# Design review: a nanobody against a bacterial Bro-N domain-containing protein

The starting design is a 117-residue nanobody (VHH) that sits against a helix and nearby loops of its target, a bacterial Bro-N domain-containing protein. All structures and effects on binding described here are computed, and none has been tested experimentally.

Target sequence: MDTHLAVFEGKQIRKLMHHGEWWFSVTDICTVLTESPDGGAYWRKLKQRLLEEGSQVVTFCHGLKLEASDGKKYETDCANTEGVFRIIQSIP

Starting nanobody: QVQLAESGGGLVQPGGSLRLSCSASGGFSGITGVGWYRQAPGKQRELVASIIISRSGFTNYADSVKGRFTISRDNVEKRVYLEMNNLKPEDTAVYYCNALRGGKEYWGQGTQVTVSS

A model of the two together, with the target as the first chain:
């Protein structure tokens, strides 16, 4: 599956087609929404908090291989449209 | 503690229109996003429209309702609306408003939409 780019809040996020629907990089979403220099670190802390609270939000995330800046594909937490909405709801 | 309340459901003919309204006790302060979900008999609850109200107002829609449904927010009246046009029998469901505040998820009690051929 080829990695594609989408524009979200004026910035690029990675996406791919998986099982007939688009899935978006959660760490890219976090970077854009929090303006954090490290969206991966932000997501890691948020994910831990959500799991500790017993939230079902993390169940909308799936590890999918996305192309990174080095041209290699890495397993990255991705979410479909509902999962993205659920994650965004969880950001203060 | 937030109480969400939906209104505006009803019985309409195919091709008709309805406008659903969601209110939150104390308004939407501290709520990042609001979603409209629906659940038909025997089916799983599905997200049909969402709005990010704490930012630019970004909206998203399920493919099955794109071009027919519009989600919007009115800051003056402190409501989130779902305008449903060109309704079809497959839109028949209980529609729920959803929001998160303080790490807690809230759902309204639902409003029935019935589209009969």
């Amino acid at each position: 599956m080829d990695t594609h780019l989408a524009v979200f809040e004026g910035k690029q996020i990675r996406k791919l087609m998986h099982h007939g629907e688009w899935w978006f990089s959660v760490t890219d979403i976090c970077t854009v929404l929090t303006e954090s220099p490290d969206g991966g670190a932000y997501w890691r802390k948020l994910k831990q908090r959500l799991l500790e609270e017993g939230s079902q939000v993390v169940t909308f995330c799936h590890g999918l291989k996305l192309e990174a800046s080095d041209g290699k594909k890495y397993e990255t937490d991705c979410a479909n449209t509902e999962g993205v909405f659920r994650i965004i709801q969880s950001i203060p | 503690q937030v109480q969400l309340a939906e209104s505006g459901g009803g019985l309409v003919q195919p091709g008709g229109s309805l406008r659903l309204s969601c209110s939150a006790s104390g308004g939407f302060s501290g709520i990042t996003g609001v979603g409209w979900y629906r659940q038909a008999p025997g089916k799983q609850r599905e997200l049909v429209a969402s709005i990010i109200i704490s930012r630019s107002g970004f909206t998203n829609y399920a493919d099955s309702v794109k071009g027919r449904f519009t989600i919007s927010r009115d800051n003056v009246e402190k409501r989130v609306y779902l305008e449903m046009n060109n309704l079809k029998p497959e839109d028949t469901a209980v529609y729920y408003c959803n929001a998160l505040r303080g790490g807690k998820e809230y759902w309204g009690q639902g409003t029935q939409v019935t589209v009969s051929s």

Numbering is sequential along each chain and follows no antibody scheme. The binder's framework residues Y37 and L47 meet the target helix around E82, F85 and R86. CDR1 lies by target I88, Q89 and I91, while CDR3 hydrogen-bonds to target Q89 and forms a salt bridge with R86. CDR2 spans from the helix to target F8, E9 and L33. Each candidate makes replacements in the baseline, the best binder design so far.

## 1. G33→V and S56→E

Binder G33 hydrogen-bonds through its backbone to target Q89, and binder S56 hydrogen-bonds to target E9. From what the model says, this pair likely diminishes binding greatly, and it is dropped.

The candidate cannot be placed reliably. Valine may crowd the helix, and glutamate may repel target E9.

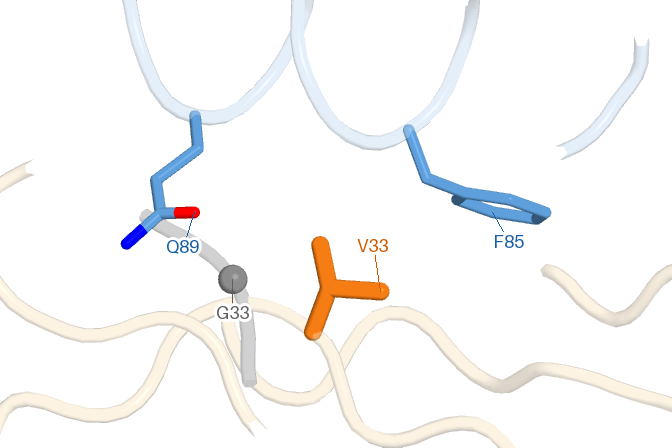
G33→V beside target F85 and Q89, with the old residue in gray, the new one in orange and target residues in blue. These views use one predicted model apiece and draw its polar contacts as dashes; a bond that most other predictions lack is treated as absent in the text.

## 2. I52→V

In CDR2, I52 rests against target I88. The I52→V variant's predicted binding underperforms the baseline, so isoleucine stays.

No dependable binding orientation emerges. Valine is a carbon smaller, which may loosen a hydrophobic contact that this design relies on.

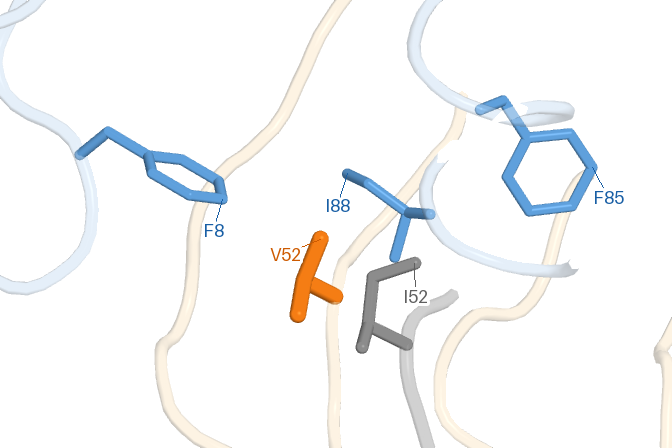
I52→V with target F8, F85 and I88.

## 3. G35→L and S56→E

Binder G35 only grazes target F85, while binder S56 hydrogen-bonds to target E9. With these replacements, the binder ends up binding far worse in the model, and neither is kept.

Its position is too uncertain to read contacts from. Leucine may not fit where glycine sits, though an acid beside target E9 is again a suspect.

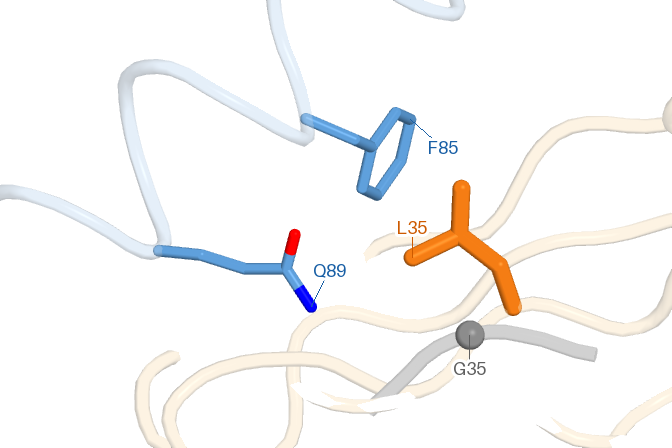
G35→L with target F85 and Q89.

## 4. T32→Y and R55→Y

Binder T32 lies against target I88 and Q89 and hydrogen-bonds to the I91 backbone. Binder R55 touches target L33 and bonds to its backbone. The model suggests that the tyrosines sharply diminish binding, and the baseline stands.

The complex has no well-defined arrangement. Bulky, rigid rings may be unable to reproduce those backbone hydrogen bonds.

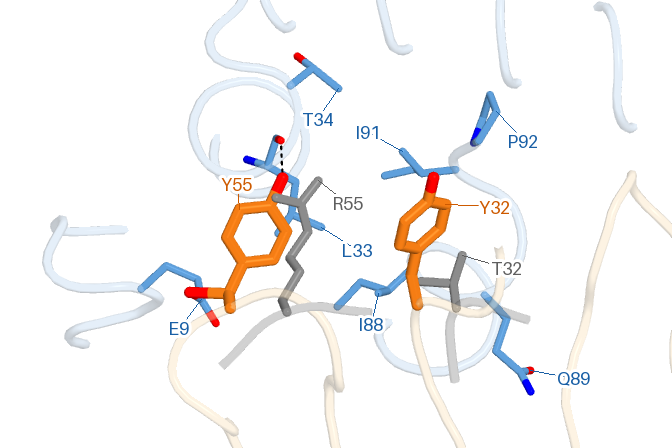
T32→Y and R55→Y with target L33, I88, Q89 and I91.

## 5. T32→Q and I51→F

Binder T32 engages target I88, Q89 and I91, whereas binder I51 hardly reaches target F85. This variant's computed binding falls below the baseline's, and it is set aside.

Without a trustworthy placement, contacts cannot explain the loss. Glutamine may miss threonine's fit, or phenylalanine may distort CDR2.

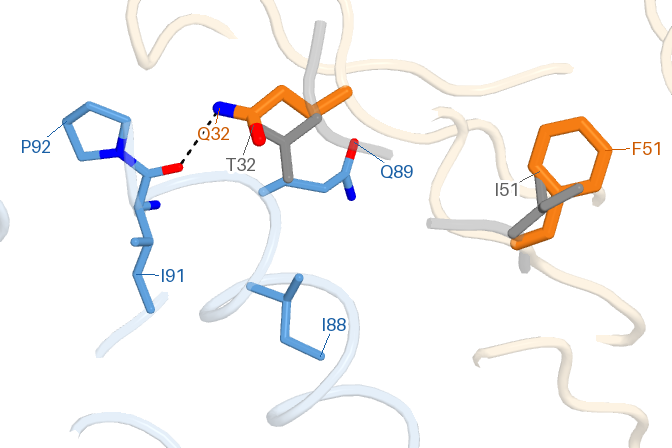
T32→Q and I51→F with target I88, Q89, I91 and P92.

## 6. R55→K and F58→V

Binder R55 contacts target L33, and binder F58 leans on target F8. As for this pair, the binder is expected to bind about as well as before, so the baseline is unchanged.

K55 keeps the hydrogen bond to the target L33 backbone but loses the packing. V58 touches target E9 instead of F8, which may offset some of what is lost.

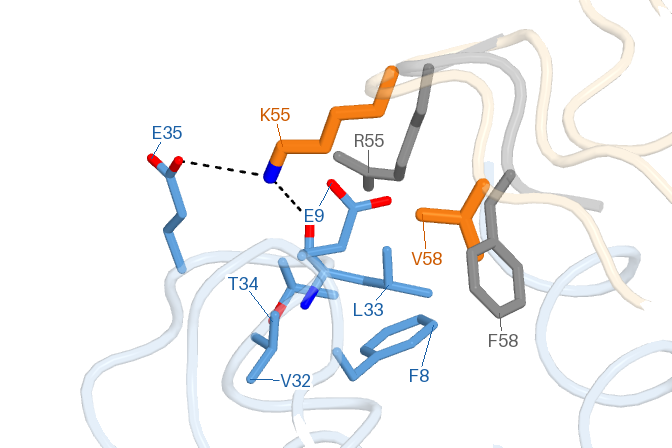
R55→K and F58→V with target F8, E9 and L33.

## 7. T32→R and G33→A

Binder T32 contacts target I88, Q89 and I91, and the backbone of binder G33 bonds to target Q89. According to the model, these replacements likely enhance binding, and the candidate becomes the baseline.

R32 lies along target I88 and I91 and hydrogen-bonds to the backbones of I91 and P92. A33 gives up the Q89 bond and meets target F85. Elsewhere, binder Y37 gains contact with target F85 and binder I52 with target F8 and E9, while binder R55 stops packing against target L33.

Arginine plausibly suits this spot because its long stem covers hydrophobic residues while its tip reaches backbone carbonyls. Alanine's methyl may fill a small gap. Their contributions cannot be separated.

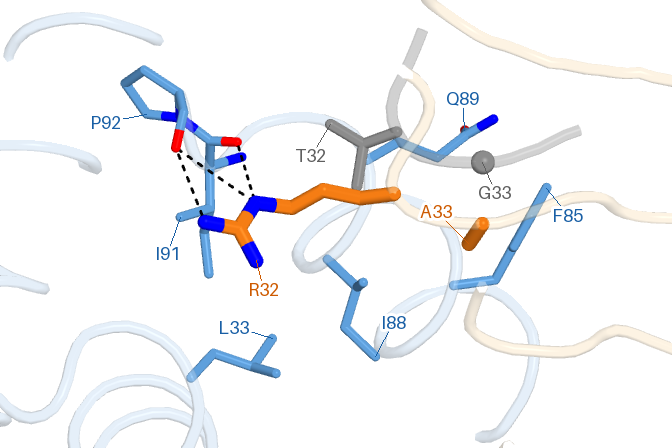
T32→R and G33→A with target F85, I88, Q89, I91 and P92.

## 8. R32→D and A33→G

Binder R32 spans target I88, I91 and P92, and binder A33 touches target F85. The variant's predicted binding underperforms the baseline by a wide margin, so R32 and A33 remain.

The model finds no convincing fit. Aspartate is short and cannot donate hydrogen bonds to backbone carbonyls, and glycine removes the methyl, so both may contribute.

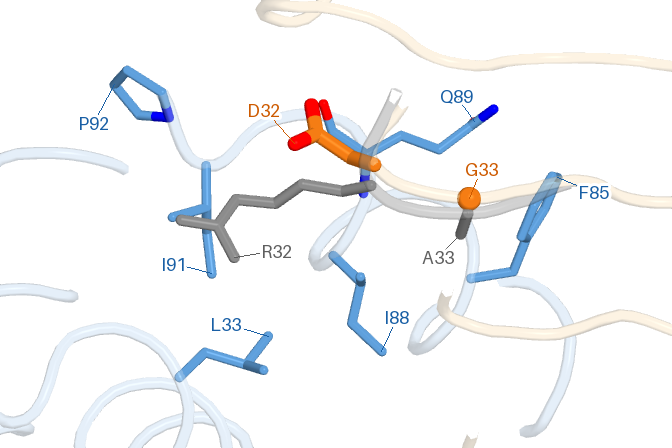
R32→D and A33→G laid onto the baseline's pose, with target F85, I88, I91 and P92.

## 9. A33→G and S54→T

Binder A33 contacts target F85, and in this baseline S54 hydrogen-bonds to target E9. With both replaced, the binder ends up with worse predicted binding, and the pair is dropped.

G33 recovers its backbone bond to target Q89, but T54 makes no consistent contact. Binder Y37, L47 and I52 lose their packing against target F85, T81 and F8, respectively. This suggests a shift across the interface, which either replacement could cause.

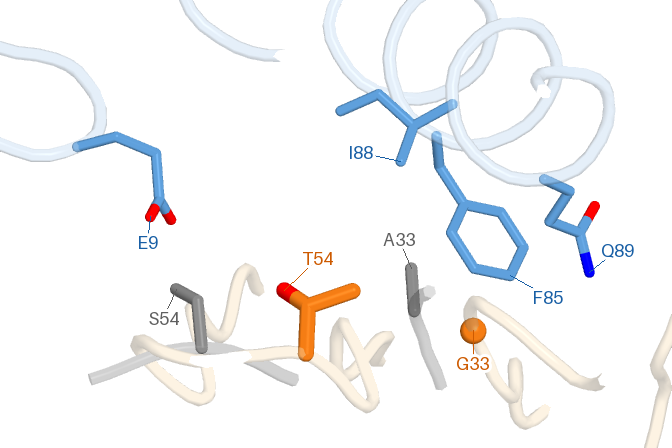
A33→G and S54→T with target E9, F85, I88 and Q89.

## 10. I52→V and L100→V

Binder I52 now touches target F8, E9 and I88, and L100 in CDR3 rests on target Q89. From what the model says, the pair likely enhances binding greatly, and both valines enter the baseline.

V52 retains only the target E9 contact, and V100 stays against Q89, so the contacts do not explain the gain. I52→V alone is unfavorable in candidate 2. Either L100→V supplies the benefit, or the smaller residue at 52 works differently alongside R32, A33 and V100.

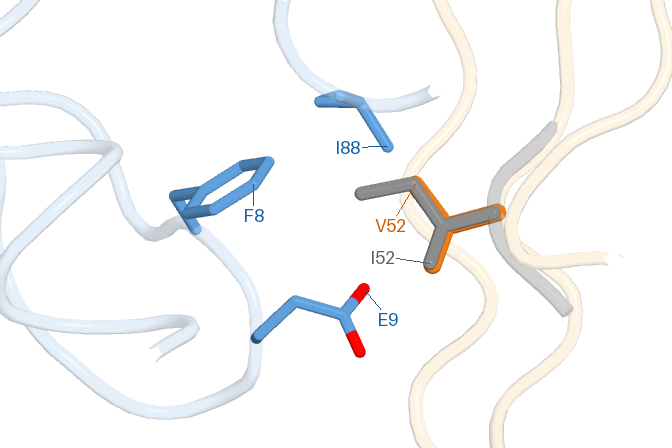
I52→V with target F8, E9 and I88.

## 11. S50→Y

In CDR2, S50 sits against target F85. The S50→Y variant's modeled binding outperforms the baseline, and tyrosine is carried forward.

Y50 keeps the contact with target F85 and extends to T81, a helical turn away. As the only replacement, it earns the credit, probably because its ring covers helix surface that serine cannot reach.

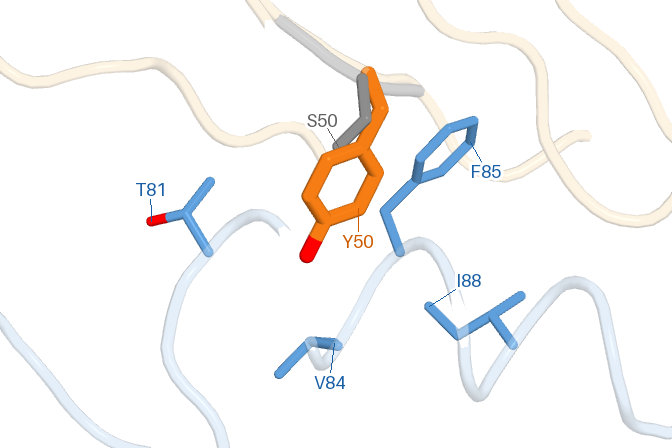
S50→Y with target T81, V84, F85 and I88.

## 12. Y50→S and S54→T

Binder Y50 covers target T81 and F85, and binder S54 bonds to target E9. As for these replacements, the binder ends up binding far worse in the prediction, and neither is adopted.

S50 reaches only target F85. T54 both bonds to and packs against target E9, which gains a hydrogen bond from binder S56 but loses contact with binder V52. Removing the ring probably accounts for part of the drop, and threonine may add to it.

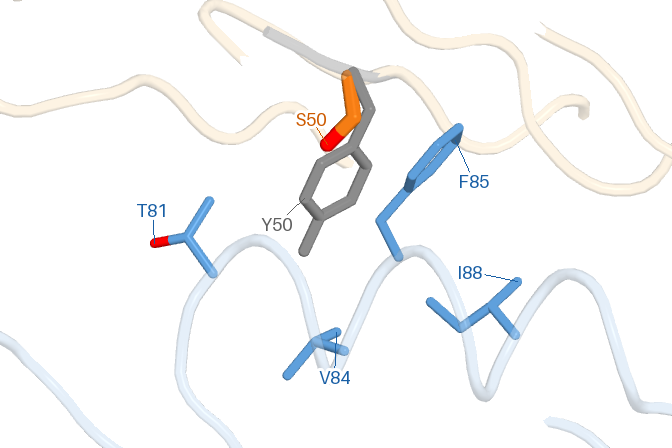
Y50→S with target T81, V84, F85 and I88.

## 13. F58→L and A99→G

Binder F58 lies against target F8 and hydrogen-bonds through its backbone to E9. Binder A99 just brushes target Q89. The model indicates that the pair likely diminishes binding, so the baseline holds.

L58 still touches target F8 but loses the E9 bond, while binder S56 gains one. G99 remains marginal to the interface. The cost may come from the altered fit at 58 or from glycine making CDR3 more flexible.

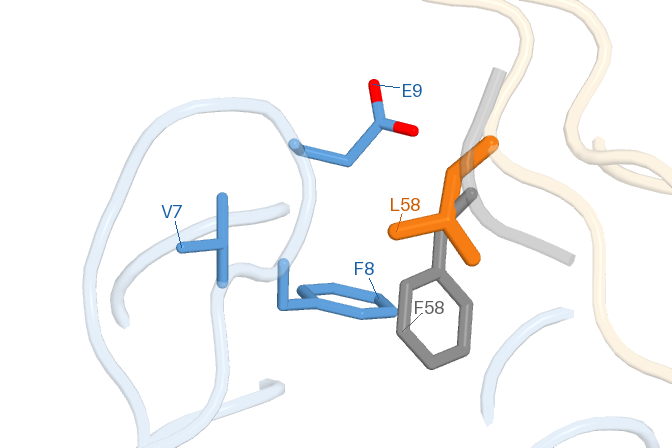
F58→L with target V7, F8 and E9.

## 14. G35→N and F58→L

Binder G35 has only glancing contact with target F85, and binder F58 engages target F8 and E9. This variant's computed binding falls far short of the baseline's, and it is discarded.

No reliable complex results. The loss is larger than in candidate 13, which shares F58→L. Together with candidate 3, this suggests little room for a side chain at binder position 35.

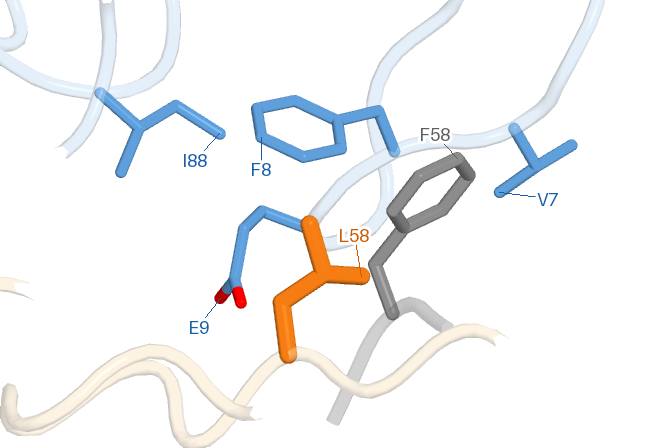
F58→L with target V7, F8, E9 and I88.

## 15. R32→K and Y50→S

Binder R32 covers target I88 and I91 and bonds to the I91 and P92 backbones. Binder Y50 covers target T81 and F85. With this pair, the binder is expected to bind far worse, so both baseline residues stay.

K32 keeps only the bond to target P92, and S50 loses T81. Binder V52 shifts from target E9 to I88, and binder F58 loses its backbone bond to E9. Positive charge alone does not seem to reproduce arginine's contacts, although the missing tyrosine probably shares the blame.

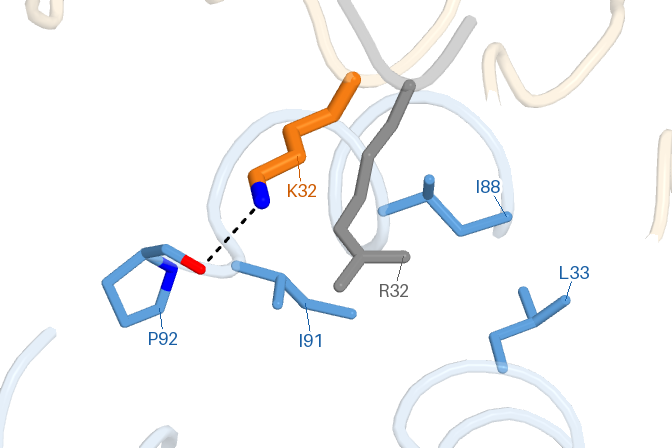
R32→K with target L33, I88, I91 and P92.

## 16. Y50→A and F58→Y

Binder Y50 contacts target T81 and F85, and binder F58 contacts target F8 and E9. By the model's account, these replacements likely diminish binding, and they are not kept.

A50 touches only target F85. Y58 preserves phenylalanine's contacts and adds packing against target E9. Lost helix coverage at 50 is therefore the likelier cause, though it is not isolated here.

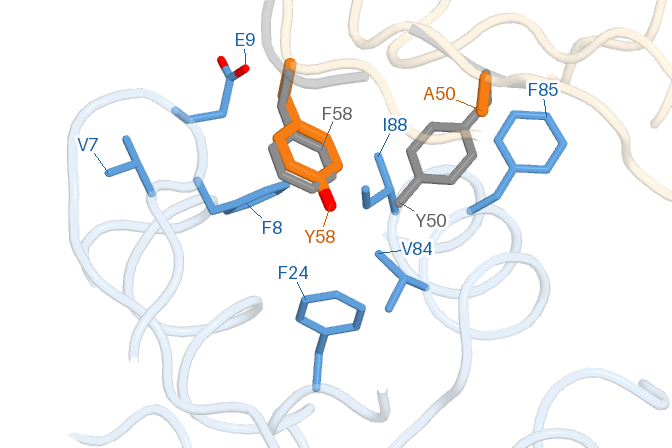
Y50→A and F58→Y with target F8, E9, V84 and F85.

## 17. V34→I

In CDR1, V34 scarcely meets target F85. The V34→I variant's predicted binding parallels the baseline, which retains valine.

I34 is just as peripheral, so its extra carbon probably offers the target little.

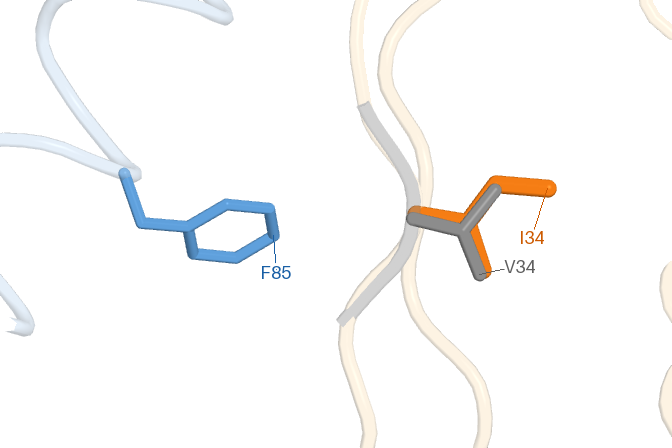
V34→I with target F85.

## 18. S56→A

In this baseline, S56 rests against target E9 without a hydrogen bond. As for S56→A, the binder ends up binding about as well as before in the model, and serine stays.

A56 makes the same contact, suggesting that the hydroxyl is dispensable here.

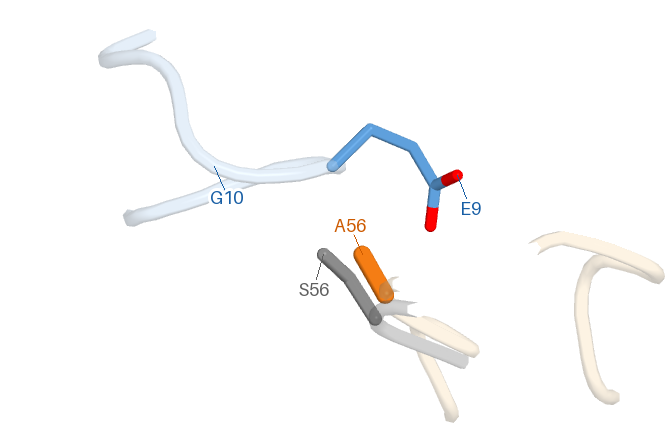
S56→A with target E9 and G10.

## The resulting design and the target's preferences

The best design is candidate 11, which carries T32→R, G33→A, S50→Y, I52→V and L100→V. It is predicted to bind far better than the starting nanobody, and its interface is modeled with confidence.

Final nanobody: QVQLAESGGGLVQPGGSLRLSCSASGGFSGIRAVGWYRQAPGKQRELVAYIVISRSGFTNYADSVKGRFTISRDNVEKRVYLEMNNLKPEDTAVYYCNAVRGGKEYWGQGTQVTVSS

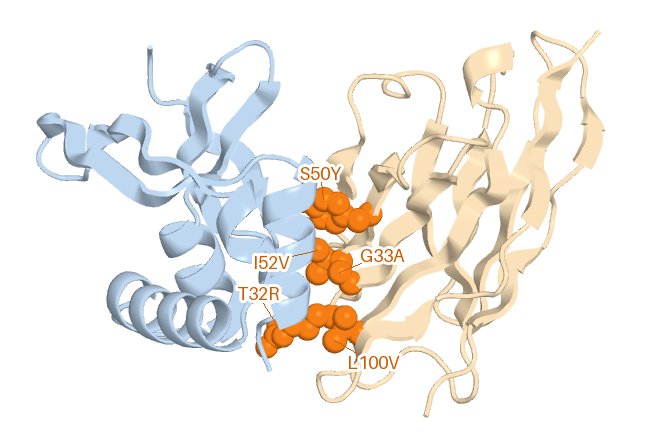
The whole final complex, with the target in pale blue, the binder in pale orange and side chains that differ from the start as orange spheres.

The predictions favor broad coverage of the target helix around F85, supplied by binder A33, Y37, L47 and Y50. Tyrosine at 50 has the most direct support. Polar contacts flank this patch: binder Y37 with target E82 and R86, binder E105 with target R86, and binder N98 with target Q89. No candidate varies Y37, L47, N98 or E105, so their value is inferred from structure alone.

Beyond the helix, the favored binder uses arginine at 32 to combine hydrophobic contact with hydrogen bonds to the target backbone at I91 and P92. Binder V52, S54, S56 and F58 gather around target E9, with F58 also covering target F8. Valines at 52 and 100 are supported only as a pair, and binder positions 34 and 56 tolerate isoleucine and alanine, respectively.

The predictions argue against shrinking binder Y50. More tentatively, because the evidence comes from paired replacements, they disfavor giving up R32, placing threonine at 54, leucine at 58 or an acid at 56 beside target E9. Close to target F85, they favor keeping the binder's CDR1 residues small, with alanine at 33 and glycine at 35.